# Editing a nanobody against a bacterial DUF2281 domain-containing protein

Target, the DUF2281 domain-containing protein: MTNFHHGKITLEVPDELSEQLLRIGDRLPDLLALSLQQPLLPTKIYHDILDFLTSKPTPEQIIAFRPTAQMQERLNTLLIKSETGELTGTEKQELDEYERIEHLIIMLKAGSLPYLER

Starting nanobody (numbered sequentially along the chain): QVQLQESGGGLVQPGGSLRLSCAASGFAFHLYPMSWVRQAPGEGREWVSRISPSGARTYYADSVKGRFTIARDNVKNTLYLLMDSLKSDDTAVYYCARGDYFSLNIEDYQYWGQGTQVTVSS

Folding the sequences together gives this model.
């Protein structure tokens, strides 16, 4: 959809959560969209990604983020299936979800580079 | 065996343009994100640009944003970097590197080309 509608929602949250949300800043809509989707990824992988994204990561932690062994194993399986033409419709959607999450992480890493020496 | 070979570097005047190419073989090119990384004389390696496996998403370091364009041809297994409005600060060896999902750190790349020299001389 080429039209983007803006909504405003106001919530009362505990002070500690408010500080977390302010630090997330412009990234919050993407995190909310990810959280509201029914997870297509195995439950543990989804929770690991969400836990990282909401954990107040420093620029150093963002740059250092790497897939867990479980994430990497599942992603490799999907990539092999994609190469061999064996990807189901549900598995294609799962790979698309990995790519959306990957996009968010790469944007965060690119935004964190000015705060670190290379 | 994964192989990456850069070409297209050279000597150019400030404000000039160059197109770098990277021929890839030995892996399913279309399944991997790809990056350009450069190393100026006496400096560490600096990430320049990244492109998603499909080519739908591109990313640029602030220092090159608006001047450089990354592209890929998944039929020819070739990665490109179109460099416009070149400045002396762009003088470096440019490397093609195969990324993994979620990787942007220089330390995460296992497969590198040999590099191609770009020199912007006033």
């Amino acid at each position: 959809m080429t039209n983007f509608h803006h909504g405003k929602i106001t919530l009362e949250v505990p002070d500690e959560l408010s500080e977390q949300l302010l630090r997330i800043g412009d990234r919050l809509p993407d995190l909310l969209a990810l959280s509201l989707q029914q997870p297509l990824l195995p439950t543990k992988i989804y929770h690991d990604i969400l836990d990282f994204l909401t954990s107040k990561p420093t620029p150093e932690q963002i740059i250092a983020f790497r897939p867990t062994a479980q994430m990497q194993e599942r992603l490799n399986t999907l990539l092999i299936k994609s190469e061999t033409g064996e990807l189901t419709g549900t598995e294609k959607q799962e790979l698309d979800e990995y790519e959306r999450i990957e996009h968010l992480i790469i944007m965060l890493k690119a935004g964190s580079l000015p705060y670190l020496e290379r | 065996q994964v192989q990456l070979q850069e070409s297209g570097g050279g000597l150019v005047q400030p404000g000039g343009s160059l197109r770098l190419s990277c021929a890839a073989s030995g892996f399913a090119f279309h399944l991997y994100p790809m990056s350009w990384v450069r190393q100026a004389p006496g400096e560490g390696r600096e990430w320049v640009s990244r492109i998603s496996p499909s080519g739908a998403r591109t990313y640029y370091a602030d220092s090159v944003k608006g001047r450089f364009t990354i592209a890929r041809d998944n039929v020819k297994n070739t990665l490109y970097l179109l460099m416009d409005s070149l400045k002396s600060d762009d003088t470096a060896v440019y490397y093609c590197a195969r990324g993994d999902y979620f990787s942007l750190n220089i330390e995460d790349y296992q497969y590198w080309g040999q590099g191609t020299q770009v020199t912007v001389s006033s």

Every structure and binding outcome described here was computationally predicted rather than measured.

## CDR3 and the charged contacts

The first candidate, L104V, was predicted to be a far worse binder. In CDR3, the nanobody's Leu104 had rested against target Lys109, Ala110 and Leu113; with valine, the nanobody could not be placed reliably. Valine is shorter and branches closer to the backbone, so it may have failed to reach this helix.

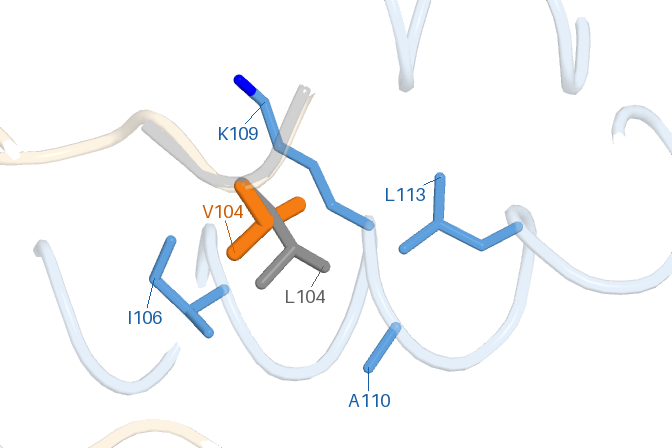
L104V is shown with the old side chain in gray, the new one in orange, and target Ile106, Lys109, Ala110 and Leu113 in blue. Only one of the repeated predictions is pictured each time, with dashes for its possible hydrogen bonds; the text goes by what most predictions agree on, which may be fewer bonds.

When R50K+S103E+I106L was applied, predicted binding weakened sharply. Binder Arg50, in CDR2, had formed a salt bridge with target Glu102 and leaned on target Ile106. In CDR3, Ser103 had only grazed the target, and the binder's own Ile106 had made no lasting contact. No dependable complex emerged, and the loss could not be assigned to any one edit.

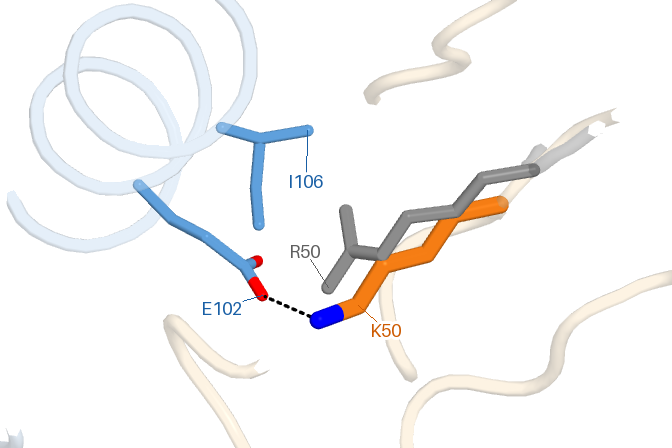
R50K is shown beside target Glu102 and Ile106.

Per the model, D108T probably lowered affinity. Asp108 in CDR3 had formed a salt bridge with target Arg66, whereas the uncharged threonine found no steady partner. Binder Tyr101 also lost its hydrogen bond to target Glu99, and binder Trp47 and Phe102 lost some packing. A negative charge seemed useful here.

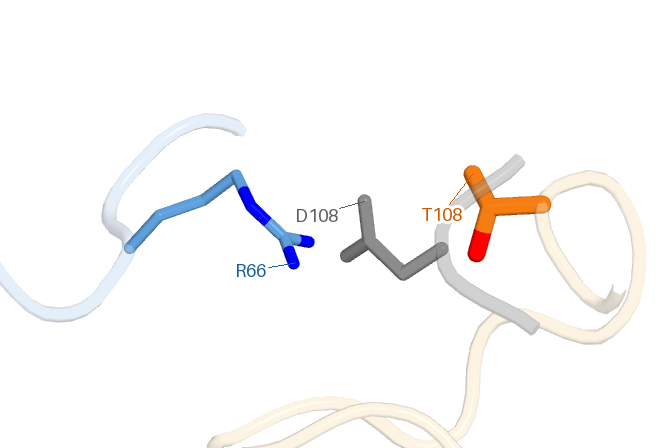
D108T is shown beside target Arg66.

I106P was flagged for a predicted affinity gain and was carried forward in the parent sequence, the running best on which each candidate was built. Neither residue at this CDR3 position touched the target consistently, and binder Asn105 lost its hydrogen bond to the backbone of target Ile63. Proline can restrict a loop's shape, but the contacts did not explain the gain.

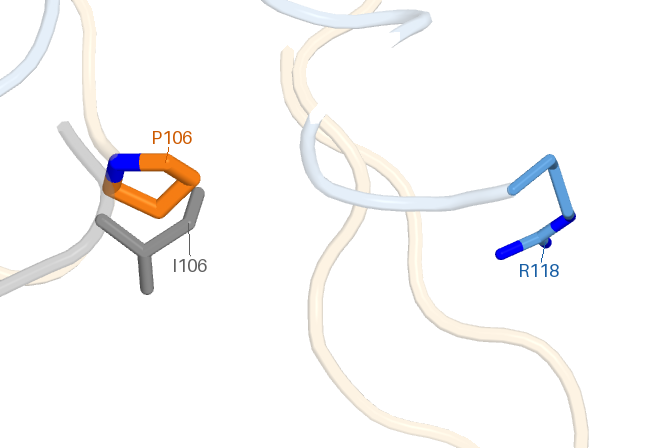
The binder's I106P is shown with target Arg118.

The modelled effect of Y101V on binding was detrimental. Tyr101 in CDR3 had lain against target Leu75, Leu79 and Glu102; valine kept Leu75 and Glu102 but exchanged Leu79 for Pro67. Neighboring binder Phe102 lost its backbone hydrogen bond to target Glu102. Although contacts appeared elsewhere, the small side chain probably covered this helical surface less well than the ring.

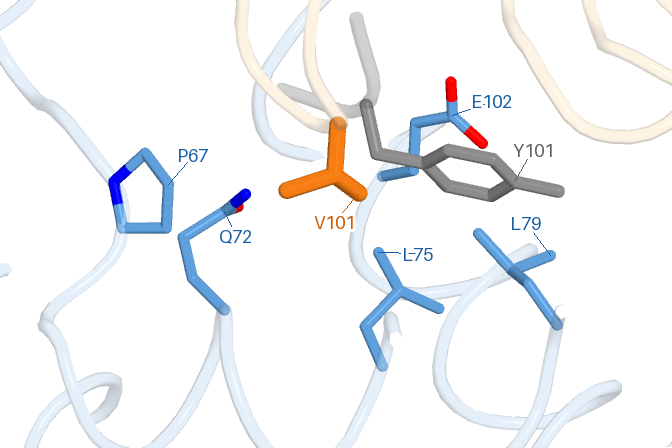
Y101V is shown among target Pro67, Gln72, Leu75, Leu79 and Glu102.

## CDR1 and CDR2 against the target helices

I'd call A28T neutral for predicted binding, and it was not kept. Alanine and threonine at this CDR1 position both touched target Glu83, suggesting room for a slightly larger residue. Binder Tyr32 gained a hydrogen bond to that glutamate without evident benefit.

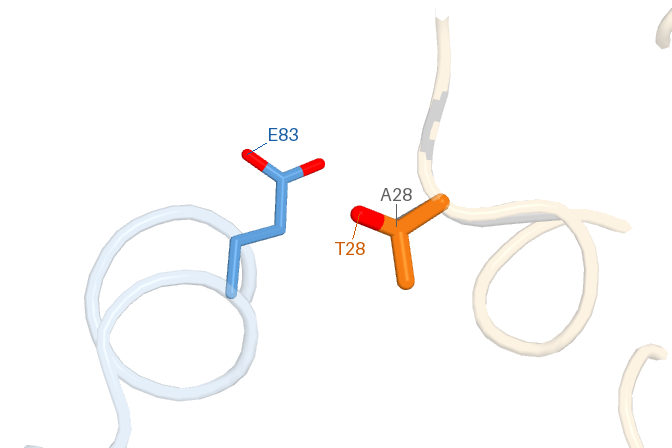
A28T is shown beside target Glu83.

R57W gave a better predicted binder and joined the parent sequence. Arg57 in CDR2 had touched and hydrogen-bonded to target His103. Tryptophan preserved both interactions and extended across target Glu99 and Arg100, whose side chains offer nonpolar stretches beneath their charged tips. That broader coverage plausibly helped. Elsewhere, binder Tyr32 and Ser54 gained hydrogen bonds to target Glu83 and Glu99, respectively, and binder Asp100 gained a salt bridge with target Arg66.

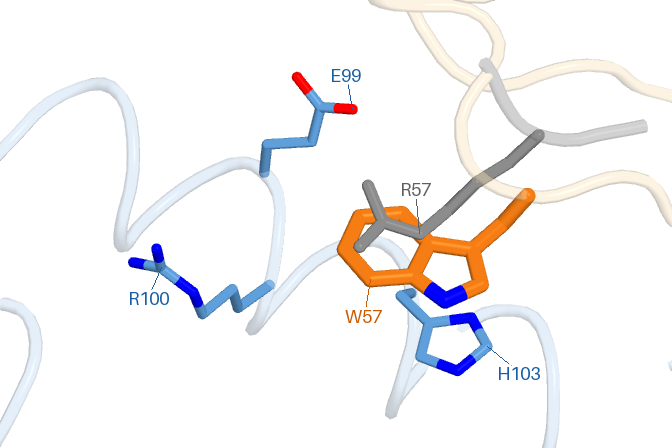
R57W is shown against target Glu99, Arg100 and His103.

## The Phe102 pocket and its surroundings

With R50G+F102P+D108E applied, binding was expected to weaken greatly, and no reliable placement was found. Glycine removed the binder side chain that had paired with target Glu102, while D108E lengthened the one facing target Arg66. Proline removed both the ring and the backbone NH of Phe102 in CDR3. Any of these changes could have contributed.

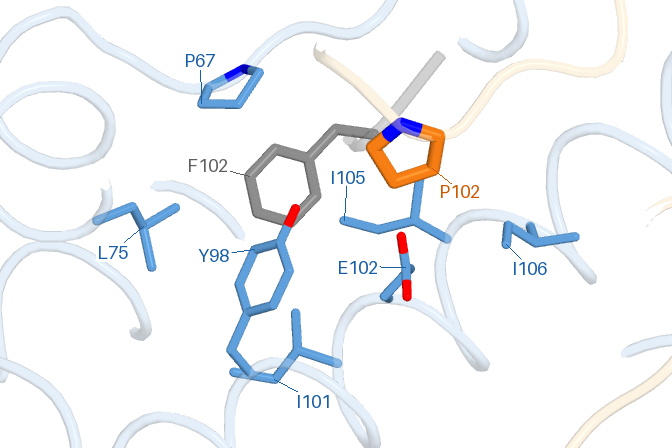
F102P is shown among target Pro67, Leu75, Tyr98, Ile101, Glu102, Ile105 and Ile106.

According to the model, D108E alone probably left affinity unchanged, and the parent sequence kept aspartate. Glutamate maintained the salt bridge with target Arg66. Read alongside D108T, this suggested that charge mattered more than length, and that the preceding loss involved R50G, F102P or both.

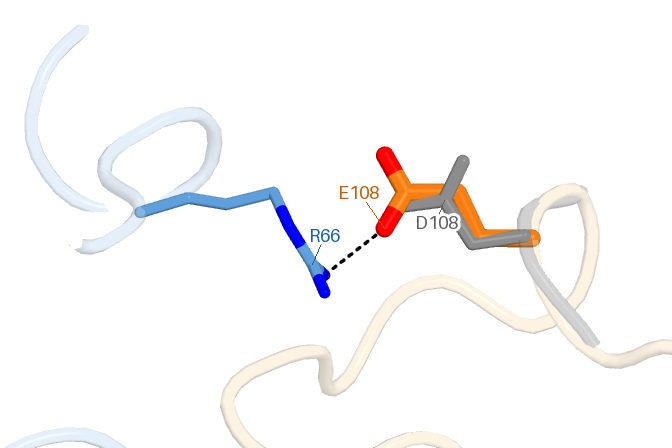
D108E is shown beside target Arg66.

F102I was flagged for a large predicted affinity loss. Binder Phe102 had nestled among target Pro67, Gln72, Leu75, Ile101, Glu102 and Ile105, with its backbone hydrogen-bonded to target Glu102 and Lys109. Isoleucine instead touched target Phe65, Pro67, Met71 and Ile105, and the bond to Glu102 disappeared. Hydrophobicity alone was apparently insufficient; the pocket seemed to suit a broad, flat ring.

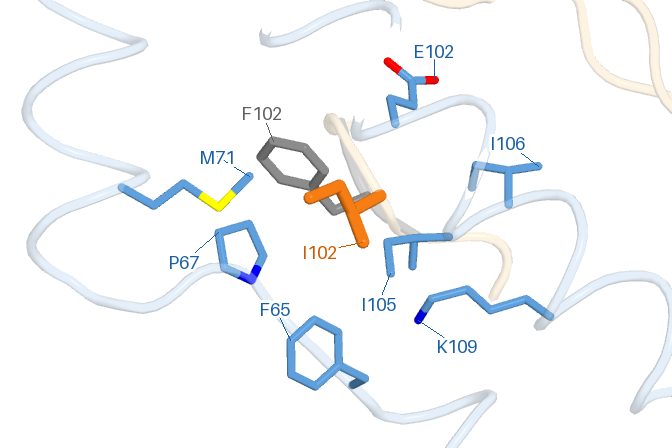
F102I is shown among target Phe65, Pro67, Met71, Glu102, Ile105, Ile106 and Lys109.

## Contacts across the binding loops

The computed effect of A28S+A56S+W57Y was unfavorable. Binder Ser28 still touched target Glu83, and Ser56 in CDR2, like alanine, merely brushed target Glu99. Binder Tyr57 lost tryptophan's contact with target Arg100 and its hydrogen bond to target His103, while binder Asp108 lost its salt bridge. This candidate alone could not separate the edits' effects.

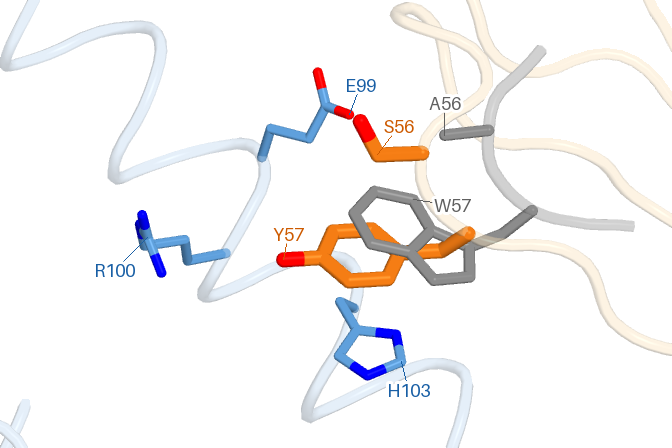
W57Y and A56S are shown near target Glu99, Arg100 and His103.

I'd describe S103L as making little difference to predicted binding, and it was left behind. Ser103 in CDR3 had skimmed target Arg66, Ile106 and Lys109. Leucine settled against Arg66, but that arginine lost its salt bridge with binder Asp100 and its hydrogen bond to the backbone of binder Tyr101. New packing may simply have offset lost polar contacts.

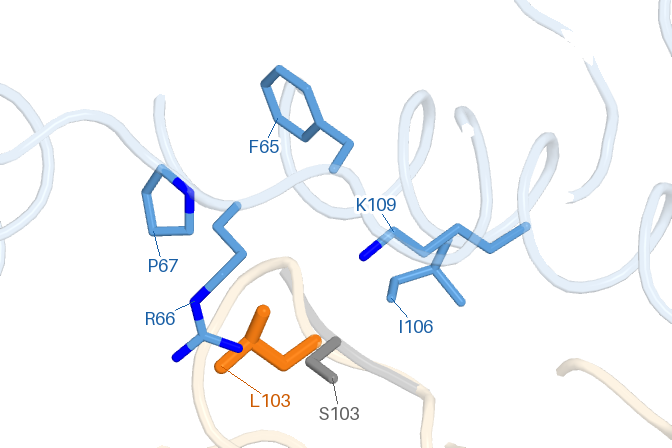
S103L is shown near target Phe65, Arg66, Pro67, Ile106 and Lys109.

R50I+D100S+F102Y produced a far worse predicted binder, with no trustworthy bound arrangement. The edits removed the binder charges that had paired with target Glu102 and Arg66, and added a hydroxyl to a ring in largely nonpolar surroundings. Each was a plausible cost, but none was isolated.

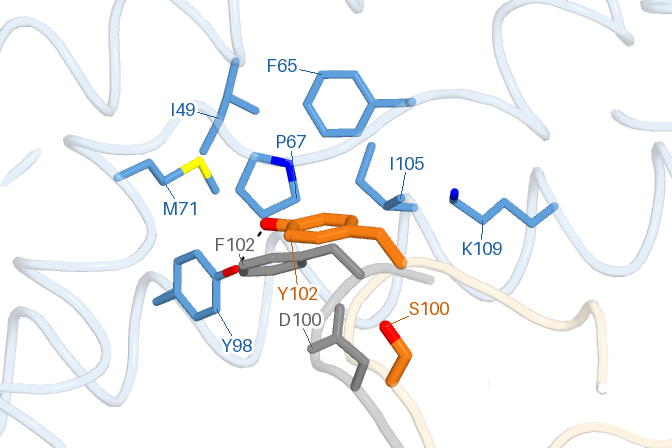
F102Y and D100S are shown with target Ile49, Phe65, Pro67, Met71, Tyr98, Ile105 and Lys109.

When W57Y was applied alone, predicted binding stayed about the same, and the parent sequence kept tryptophan. Tyrosine still lay against target His103 but gave up the hydrogen bond to it, along with contact with target Glu99 and Arg100. Binder Asp108 again lost its salt bridge, so that bridge was not indispensable. An aromatic ring against His103 may have been enough, and the earlier A28S+A56S+W57Y loss probably depended on one or both serines.

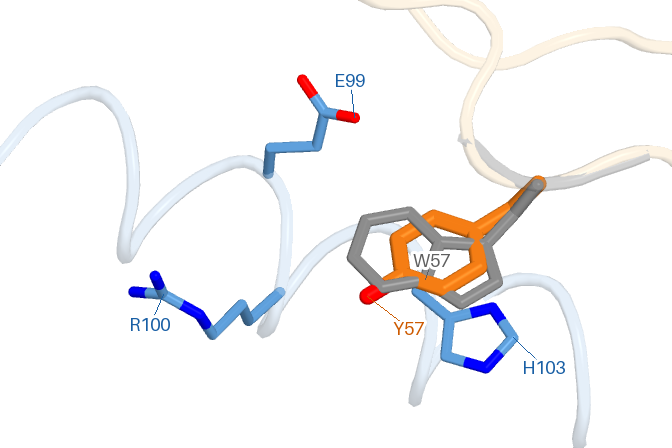
W57Y is shown against target Glu99, Arg100 and His103.

## Along the CDR3 loop

Per the model, L104V, now made on the updated parent sequence, again lowered affinity greatly. This time a complex could be inspected: leucine had reached target Ile106, Lys109 and Ala110, whereas valine reached only Lys109. Binder Tyr32 and Trp57 also lost their hydrogen bonds to the target, suggesting that leucine helped seat the whole nanobody.

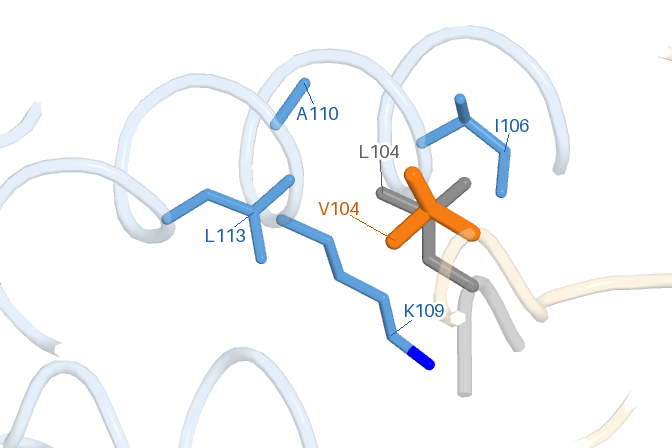
L104V is shown against target Ile106, Lys109, Ala110 and Leu113.

D100V+P106I+D108E was flagged for a predicted gain in affinity and became the parent sequence. Binder Val100 gave up aspartate's salt bridge with target Arg66 and made no lasting contact, while binder Glu108 maintained its own bridge to that arginine. Binder position 106 returned to isoleucine, still without a steady partner. Because D108E alone had been neutral and P106I reversed an earlier gain, D100V was a tempting explanation. However, it was never tested alone, and the contacts did not account for the improvement.

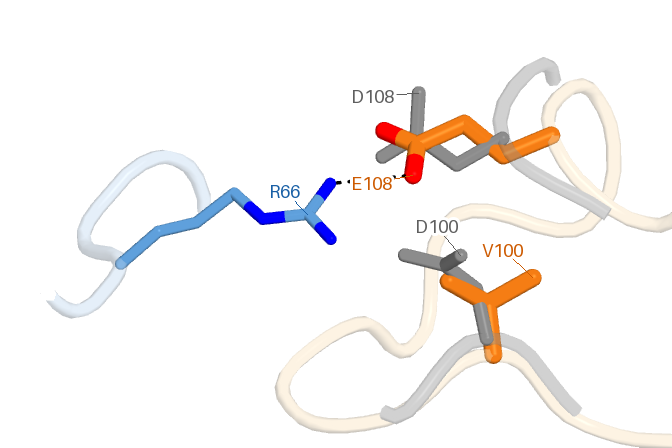
D108E and D100V are shown near target Arg66.

## The interface as a whole

That last candidate was the best overall and was predicted to bind far better than the starting nanobody, from which it differed by R57W+D100V+D108E.

Final sequence: QVQLQESGGGLVQPGGSLRLSCAASGFAFHLYPMSWVRQAPGEGREWVSRISPSGAWTYYADSVKGRFTIARDNVKNTLYLLMDSLKSDDTAVYYCARGVYFSLNIEEYQYWGQGTQVTVSS

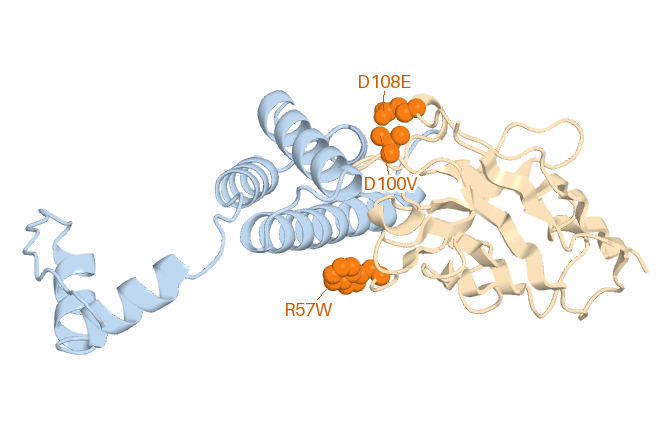
The final complex is shown with the target in pale blue, the binder in pale orange, and the side chains that differ from the start as orange spheres.

The predictions favored a binder whose CDR3 fitted large hydrophobic side chains against the target helices: Tyr101 over target Leu75 and Leu79, Phe102 in the pocket lined by target Pro67, Ile101 and Ile105, and Leu104 beside target Lys109 and Ala110. They also favored an aromatic residue, tryptophan or tyrosine, at binder position 57 against target His103, and either acidic residue at binder position 108 facing target Arg66. Binder Arg50, paired with target Glu102, seemed worth preserving, although it was only changed alongside other residues. Binder Tyr59 and Leu31 also contacted the target but were never varied.

Binder positions 28 and 103 each tolerated a larger residue, and position 100 did not need a charge in the final design. The clearest things to avoid, by these predictions, were removing the charge at binder position 108 and placing smaller, beta-branched side chains at 101, 102 or 104, even when the replacement remained hydrophobic.